Client: The target is the copper chaperone PCu(A)C from Rhodanobacteraceae: MMIRTLPLWLAGLLLVGGAHATQAEHIHASKAWIRLLPGNLPAGAFVALENSGDQPASLHSGQSPAYGEVMLHKSSTEGGMGRMQMVDNMPVPAHGKAALSPGGYHLMLMNAQHPVKVGDTVTIGLQFSDGSVLNTDFIVRPANTIDGSEPPPTPGTDQSGH

The starting minibinder is: MTKEELFDKLLKKMYKFLKKNKDADLSKEFREFFKEFKGDFDPEKLEKAFRESKDEFMFYVKRKQ

The two are predicted to dock like this:
């Protein structure tokens, strides 16, 4: 006796959602900070990214009205002076984490369009491979900062142990 | 001199050393510079922060060449 059952492909078709989910919608940014170096030296931007989505994301670069040039780089501390490598993207795994960190992937910020000072907030649009953007506020910190979880600097002064 | 002015002076001196001594150990010259000023800075913390900024320093040096 042949059973006339609906093909499994019809049930699969009902489960296919036409969602146009963007990568940025599933990314939570935290601990975003900029290490400011004096003069015309580039600044470094760092942030922790958490992906709550079922699909991987890929960070390509960033854009900010505060800087004329923003570049994604990957560094390594292995082998001494480290290797500077311009890269096309940083993966953020599905249900996973990635970071722009001082010893790894980070954004290099160049050609400031106006003076940037410690304590400022600089917005960077984090650009993902699907064209989506996550606007993230980065706090500008002194060059001796090693951990972006420190309290923000007080306005107009450095925090120091007197 | 403010701590910001001292820090800026330190970085400018290290930049000059980098330009003159391309093979120099950045960690060593950084520590020596900091010892001469005897500031309130933690020299190990500042050395770590400078090492973590090496891409920015080297990128700047290479673009000036």
């Amino acid at each position: 006796m042949m059973i006339r059952t609906l093909p499994l492909w019809l049930a699969g078709l009902l489960l296919v959602g036409g969602a146009h989910a963007t990568q940025a919608e599933h990314i939570h940014a935290s601990k975003a900070w900029i290490r400011l170096l004096p003069g015309n030296l580039p600044a470094g931007a760092f942030v922790a990214l958490e992906n709550s989505g079922d699909q991987p994301a890929s960070l390509h670069s960033g854009q900010s009205p505060a800087y004329g040039e923003v570049m994604l780089h990957k560094s390594s501390t292995e082998g001494g002076m480290g290797r500077m490598q311009m890269v096309d993207n940083m993966p953020v795994p599905a249900h996973g984490k990635a970071a722009l960190s001082p010893g790894g992937y980070h954004l290099m910020l160049m050609n400031a369009q106006h003076p940037v000072k410690v304590g400022d907030t600089v917005t960077i649009g984090l650009q993902f491979s699907d064209g989506s953007v996550l606007n993230t506020d980065f706090i500008v910190r002194p060059a001796n900062t090693i951990d972006g979880s420190e309290p923000p600097p007080t306005p107009g002064t450095d925090q120091s142990g007197h | 001199m403010t701590k910001e002015e001292l820090f800026d002076k330190l970085l400018k001196k290290m930049y000059k050393f980098l330009k003159k001594n391309k093979d120099a150990d950045l960690s060593k010259e950084f520590r020596e510079f900091f010892k001469e000023f005897k500031g309130d800075f933690d020299p190990e913390k500042l050395e770590k922060a400078f090492r973590e900024s090496k891409d920015e320093f080297m990128f700047y040096v290479k673009r000036k060449q």

Consultant: All structures and binding changes here are computed predictions, not measurements.

Client: The binder starts without a reliable pose, so Lys45, in its third helix, has no known contacts. Does K45F improve binding, or is it a liability?

Consultant: It's a predicted liability. The pose stays uncertain, so contacts can't explain why. The starting sequence remains the working design.

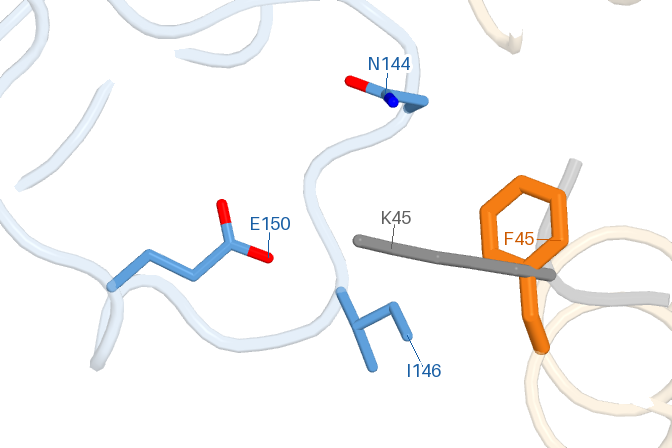
K45F near target Asn144, Ile146 and Glu150, with the old side chain gray, the new one orange and target residues blue. Here and below, any dashes link polar atoms that lie close in one sampled model; the text counts only contacts that most of the models share.

Client: Binder Asp55, in the same helix, also lacks known contacts. Briefly: D55M and binding?

Consultant: Impairs it, in the prediction. Again there is no trustworthy pose to interpret, and Asp55 stays.

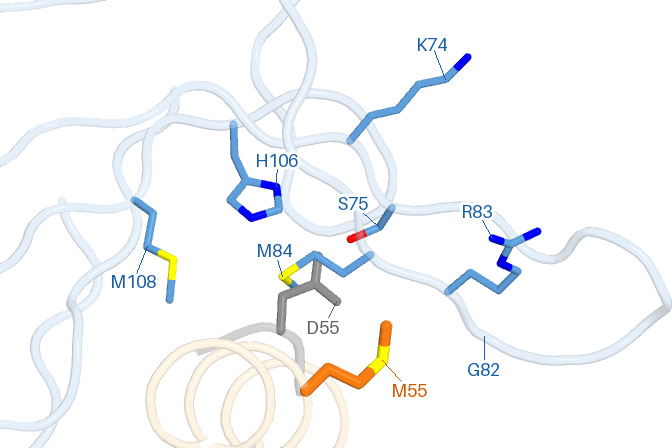
D55M near target Ser75, Gly82 and Met84.

Client: Binder Phe57, in that helix too, has no established partner. How would F57I change engagement with the target?

Consultant: It strengthens predicted engagement. A credible pose appears, with Ile57 against target Leu37 and Leu41. The smaller, branched side chain may fit these loop leucines better than a ring. This becomes the working design.

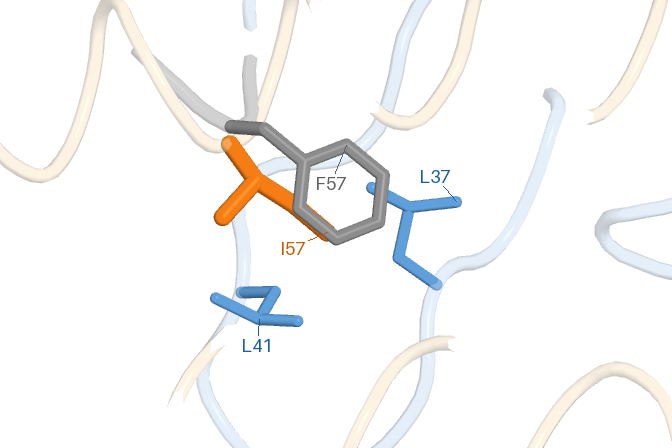
F57I with target Leu37 and Leu41.

Client: Binder Lys45 now touches target Ile146, and Tyr60 touches target Leu41, Pro42 and Met110. Does K45R with Y60F hurt binding?

Consultant: No, predicted binding is essentially unchanged. Arg45 adds a salt bridge to target Glu150, while Phe60 keeps Leu41 and Pro42 but trades Met110 for Asn40. Gains and losses may cancel. Neither mutation is kept.

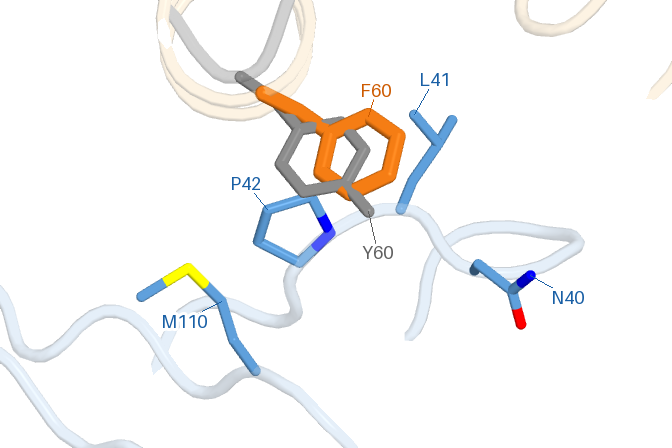
Y60F with target Asn40, Leu41, Pro42 and Met110.

Client: Asp8, in the binder's first helix, rests on target Pro38, and binder Ala49 on target Asn144. Are D8N and A49L an improvement or a liability?

Consultant: A predicted improvement, and both are kept. Asn8 stays on Pro38, while Leu49 also reaches target Ile146. Elsewhere, binder Tyr60 gains a hydrogen bond to target Asn40's backbone. Added hydrophobic packing plausibly helps, though neither mutation can take sole credit.

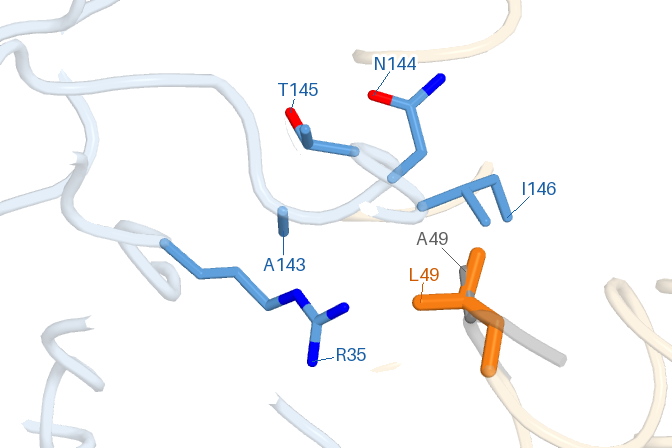
A49L with target Asn144, Thr145 and Ile146.

Client: Binder Glu56 touches target Met84 and Met108 and hydrogen-bonds to His106. Binder Phe59 touches those methionines plus target Met71 and His73. Briefly: E56F with F59W, and binding?

Consultant: Improves it, by prediction. Phe56 loses the hydrogen bond but covers target Pro42, Ala43, Gly44, Met84, His106 and Met108. Trp59 adds target Pro42 and Met110, and hydrogen-bonds to His73. Large rings probably suit this methionine-rich surface, whose flexible side chains can mold around them. Both join the working design.

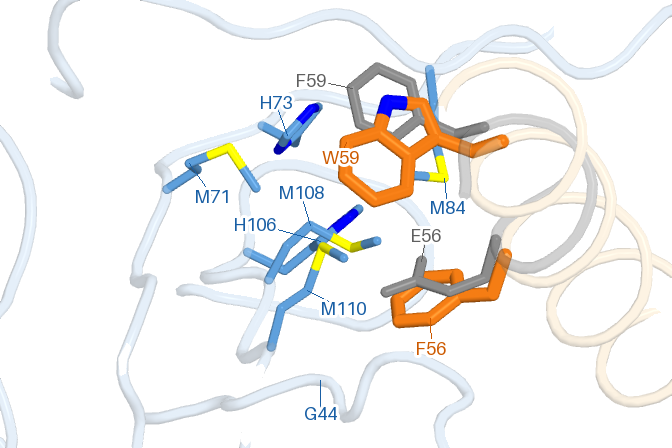
E56F and F59W with target Met71, His73, Met84, His106 and Met108.

Client: Binder Phe7 lies on target Ala143 and Asn144. Binder Glu52 touches target Pro102 and forms a salt bridge with Arg35. How would F7T with E52L change engagement?

Consultant: They weaken predicted engagement and are dropped. Thr7 keeps its partners, while Leu52 keeps only Pro102, though binder Ser53 now hydrogen-bonds to Arg35. Losing either the ring or the charge could be responsible.

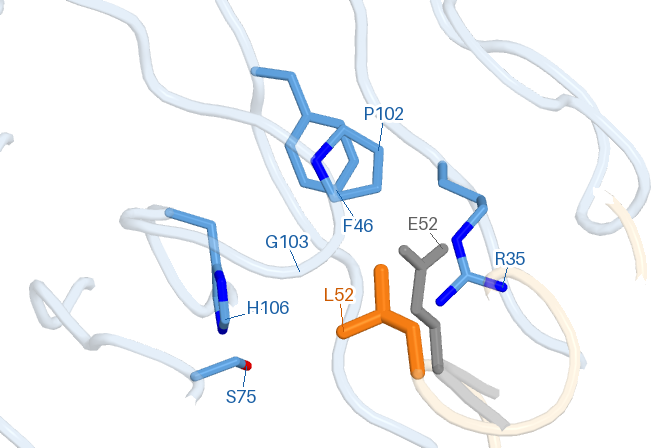
E52L with target Arg35 and Pro102.

Client: Binder Leu49 sits against target Asn144 and Ile146. Does L49M hurt binding?

Consultant: Yes, it's predicted to hurt, so Leu49 stays. Methionine touches the same residues, but binder Tyr60 loses its packing against target Asn40. Leucine's branched, less flexible shape may seat the helix better.

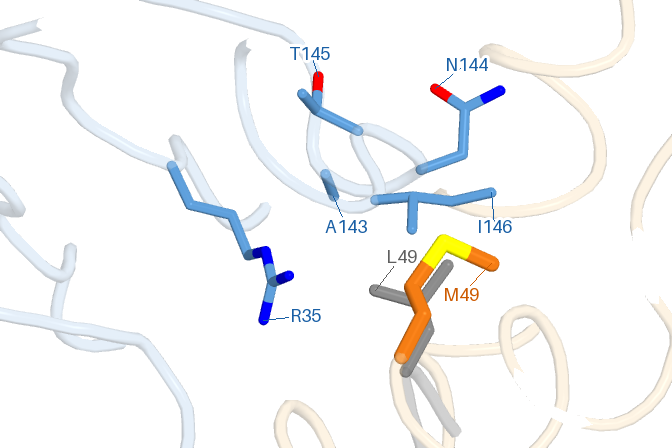
L49M with target Asn144, Thr145 and Ile146.

Client: Binder Leu11 lies against target Leu37 and Pro38, and binder Leu46 grazes target Ile146. Do L11K and L46Q improve binding, or are they a liability?

Consultant: They're a large predicted liability and are discarded. Neither new residue holds a target contact, the pose shifts, and binder Glu4 and Phe7 lose their partners in the target's Pro142–Asn144 stretch. A charge probably suits the nonpolar Leu37 patch poorly, though Gln46 may contribute.

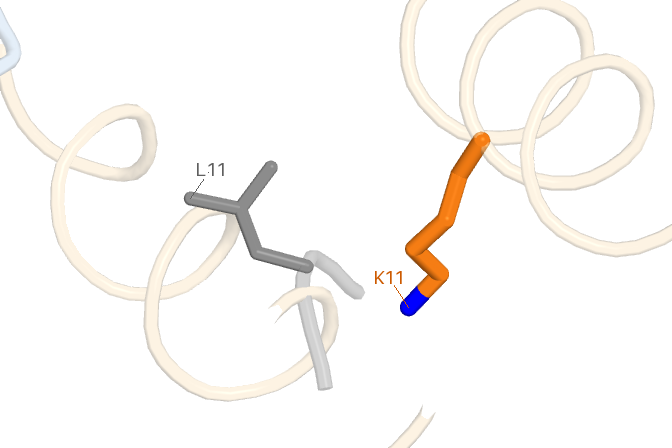
L11K, with the earlier binder overlaid on this design's pose and no target residue near enough to draw.

Client: Phe37, in the binder's second helix, touches target Asn144. Binder Trp59 spans the target's methionine patch and hydrogen-bonds to His73. Briefly: F37Y with W59R, and binding?

Consultant: No real effect is predicted. Tyr37 hydrogen-bonds to Asn144. Arg59 gives up target Pro42, Met71 and Met110, but still lies along Met84 and Met108 and hydrogen-bonds to Ser75 and His106. Polar bonds may offset lost packing. The working design stands.

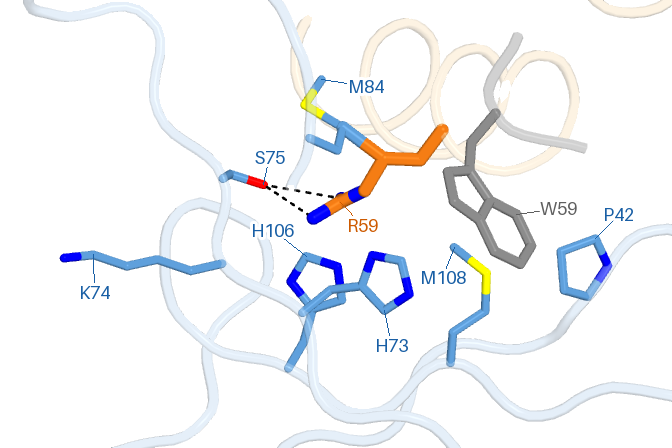
W59R with target His73, Ser75, Met84, His106 and Met108.

Client: Binder Asn8 brushes target Pro38 and Ala143, and binder Ile57 meets target Leu41. How would N8Q with I57M change engagement?

Consultant: They weaken it in the model, so neither is kept. Gln8 touches Pro38 and hydrogen-bonds to target Gln159's backbone, while Met57 stays on Leu41. These contacts don't explain the decline.

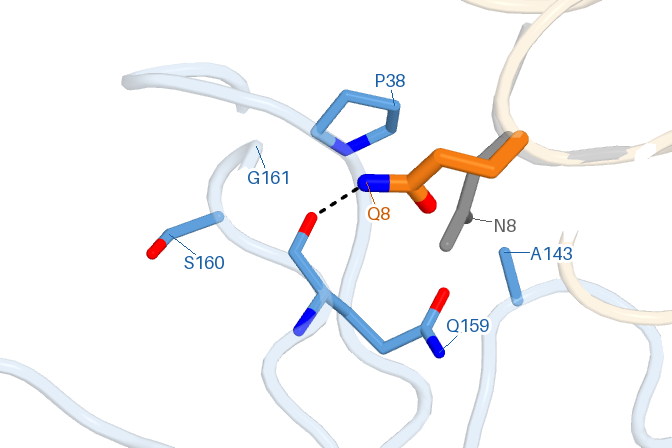
N8Q with target Pro38, Ala143 and Gln159.

Client: Binder Glu4 touches target Pro142, and Trp59 still covers the target's methionines. Does E4G with W59Y hurt binding?

Consultant: No, predicted binding is about the same. Gly4 only skims target Asn144 and Asp158. Tyr59 loses target Pro42 and Met110 but keeps Met71, Met84, Met108 and the His73 hydrogen bond, which may be enough. Neither is adopted.

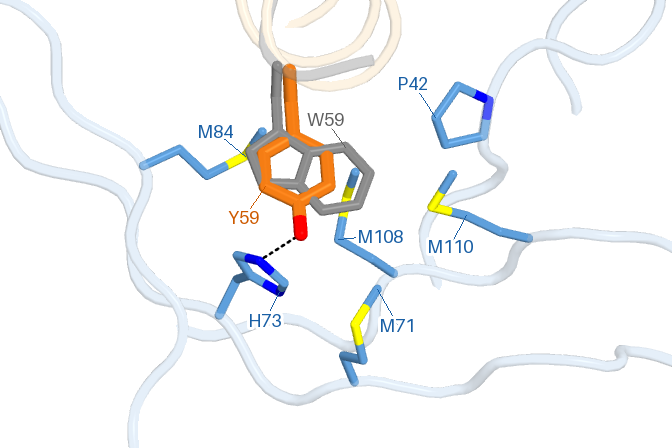
W59Y with target Met71, His73, Met84 and Met108.

Client: Binder Phe7 still touches target Ala143 and Asn144, and Glu52 target Arg35 and Pro102. Is F7N with E52M an improvement or a liability?

Consultant: A large predicted liability: no reliable pose remains, and both are dropped. As with F7T and E52L, the ring and the negative charge go together, so their roles can't be separated.

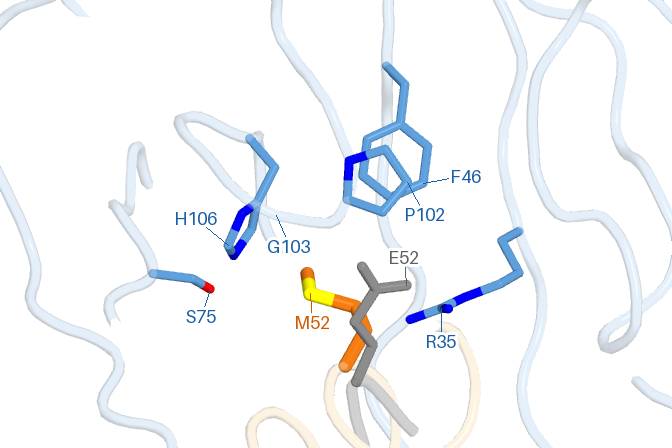
E52M near target Arg35 and Pro102.

Client: Binder Phe17 has no lasting target contact, while Glu52 pairs with target Arg35 and touches Pro102. Briefly: F17L with E52D, and binding?

Consultant: Improves it, in the prediction, and both enter the working design. Leu17 makes no steady contact either, and Asp52 keeps Pro102 but loses the salt bridge, so that bridge appears dispensable. The contacts don't explain the gain. A shorter acid may fit better, or Leu17 may alter the binder's own packing.

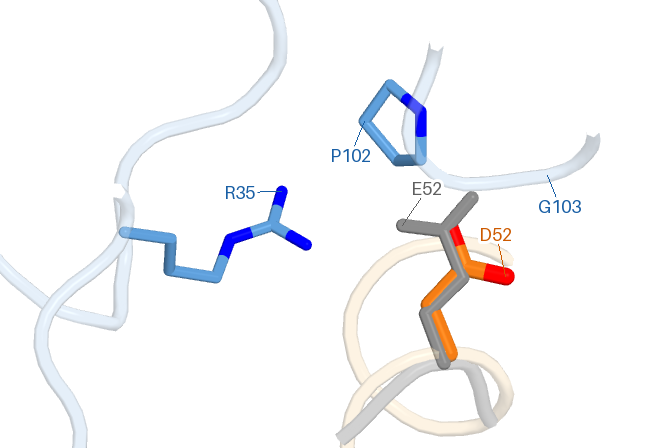
E52D with target Arg35, Pro102 and Gly103.

Client: Lys16, in the binder's first helix, has no steady target partner. How would K16E change engagement?

Consultant: It leaves predicted engagement essentially unchanged. Glu16 finds no partner either, probably why the charge reversal matters little. Lys16 stays.

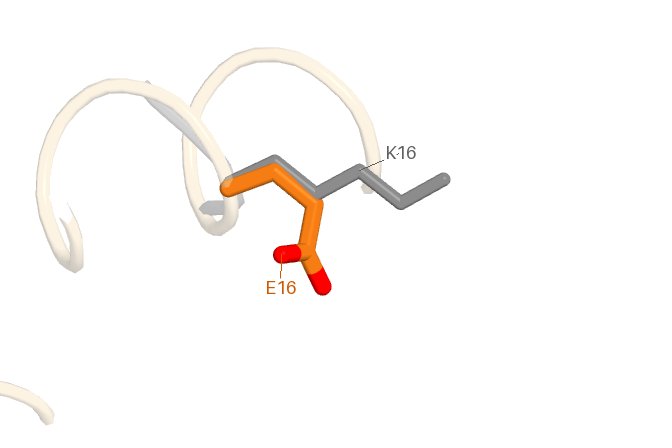
K16E, with no target residue near enough to draw.

Client: Binder Lys12 touches target Pro38, and Lys45 target Ile146. Does K12E with K45R hurt binding?

Consultant: No, computed binding hardly moves. Both keep their partners, suggesting that these contacts rely on the side chains' carbon stems more than their tips. Neither is carried forward.

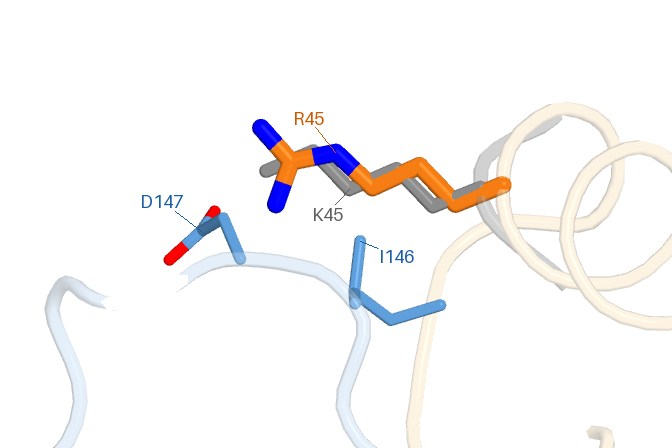
K45R, from the design with K12E, beside target Ile146 and Asp147.

Client: With binder Lys45 against target Ile146, does K45R alone improve binding, or is it a liability?

Consultant: Neither; it's predicted to be neutral and isn't kept. Arg45 holds Ile146 and adds a salt bridge to target Asp147, perhaps too exposed to water to pay off.

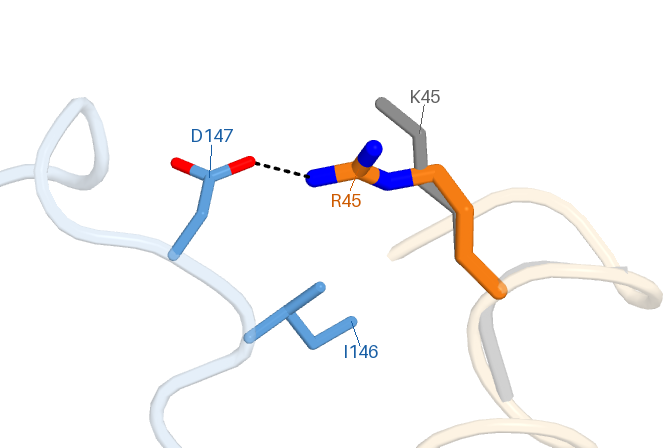
K45R alone with target Ile146 and Asp147.

Client: Which design is best overall?

Consultant: The working design carrying D8N, F17L, A49L, E52D, E56F, F57I and F59W. It has a confident modelled interface and far better predicted binding than the start.

Its sequence is: MTKEELFNKLLKKMYKLLKKNKDADLSKEFREFFKEFKGDFDPEKLEKLFRDSKDFIMWYVKRKQ

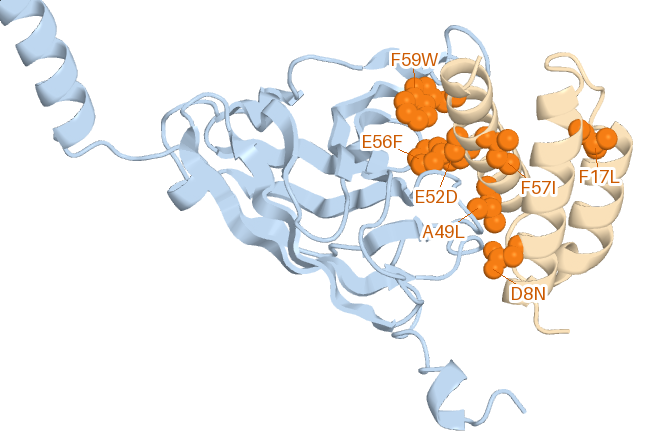
The final complex, with the target pale blue, the binder pale orange and side chains that differ from the start as orange spheres.

Client: What does this target want from a binder?

Consultant: The predictions favor broad nonpolar packing from the binder's third helix. Phe56 and Trp59 cover the target's methionine and histidine patch around Met84 and Met108, though position 59 also tolerates tyrosine or arginine in the combinations tried. Branched hydrophobic residues suit the target's loops: Ile57 on Leu41, and Leu49 on Asn144 and Ile146. Binder Tyr60 lies along target Asn40 to Pro42, and binder Arg63 pairs with target Glu69.

In the first helix, the predictions favor keeping Leu11 on target Leu37 and Pro38, and Phe7 on target Ala143 and Asn144. They also favor an acid at binder position 52, near target Pro102, though all three preferences rest on paired mutations.

They argue against methionine at 49, polar replacements at 11 and 46 together, and losing both the ring at 7 and the acid at 52. Extra salt bridges from position 45 bring no predicted gain.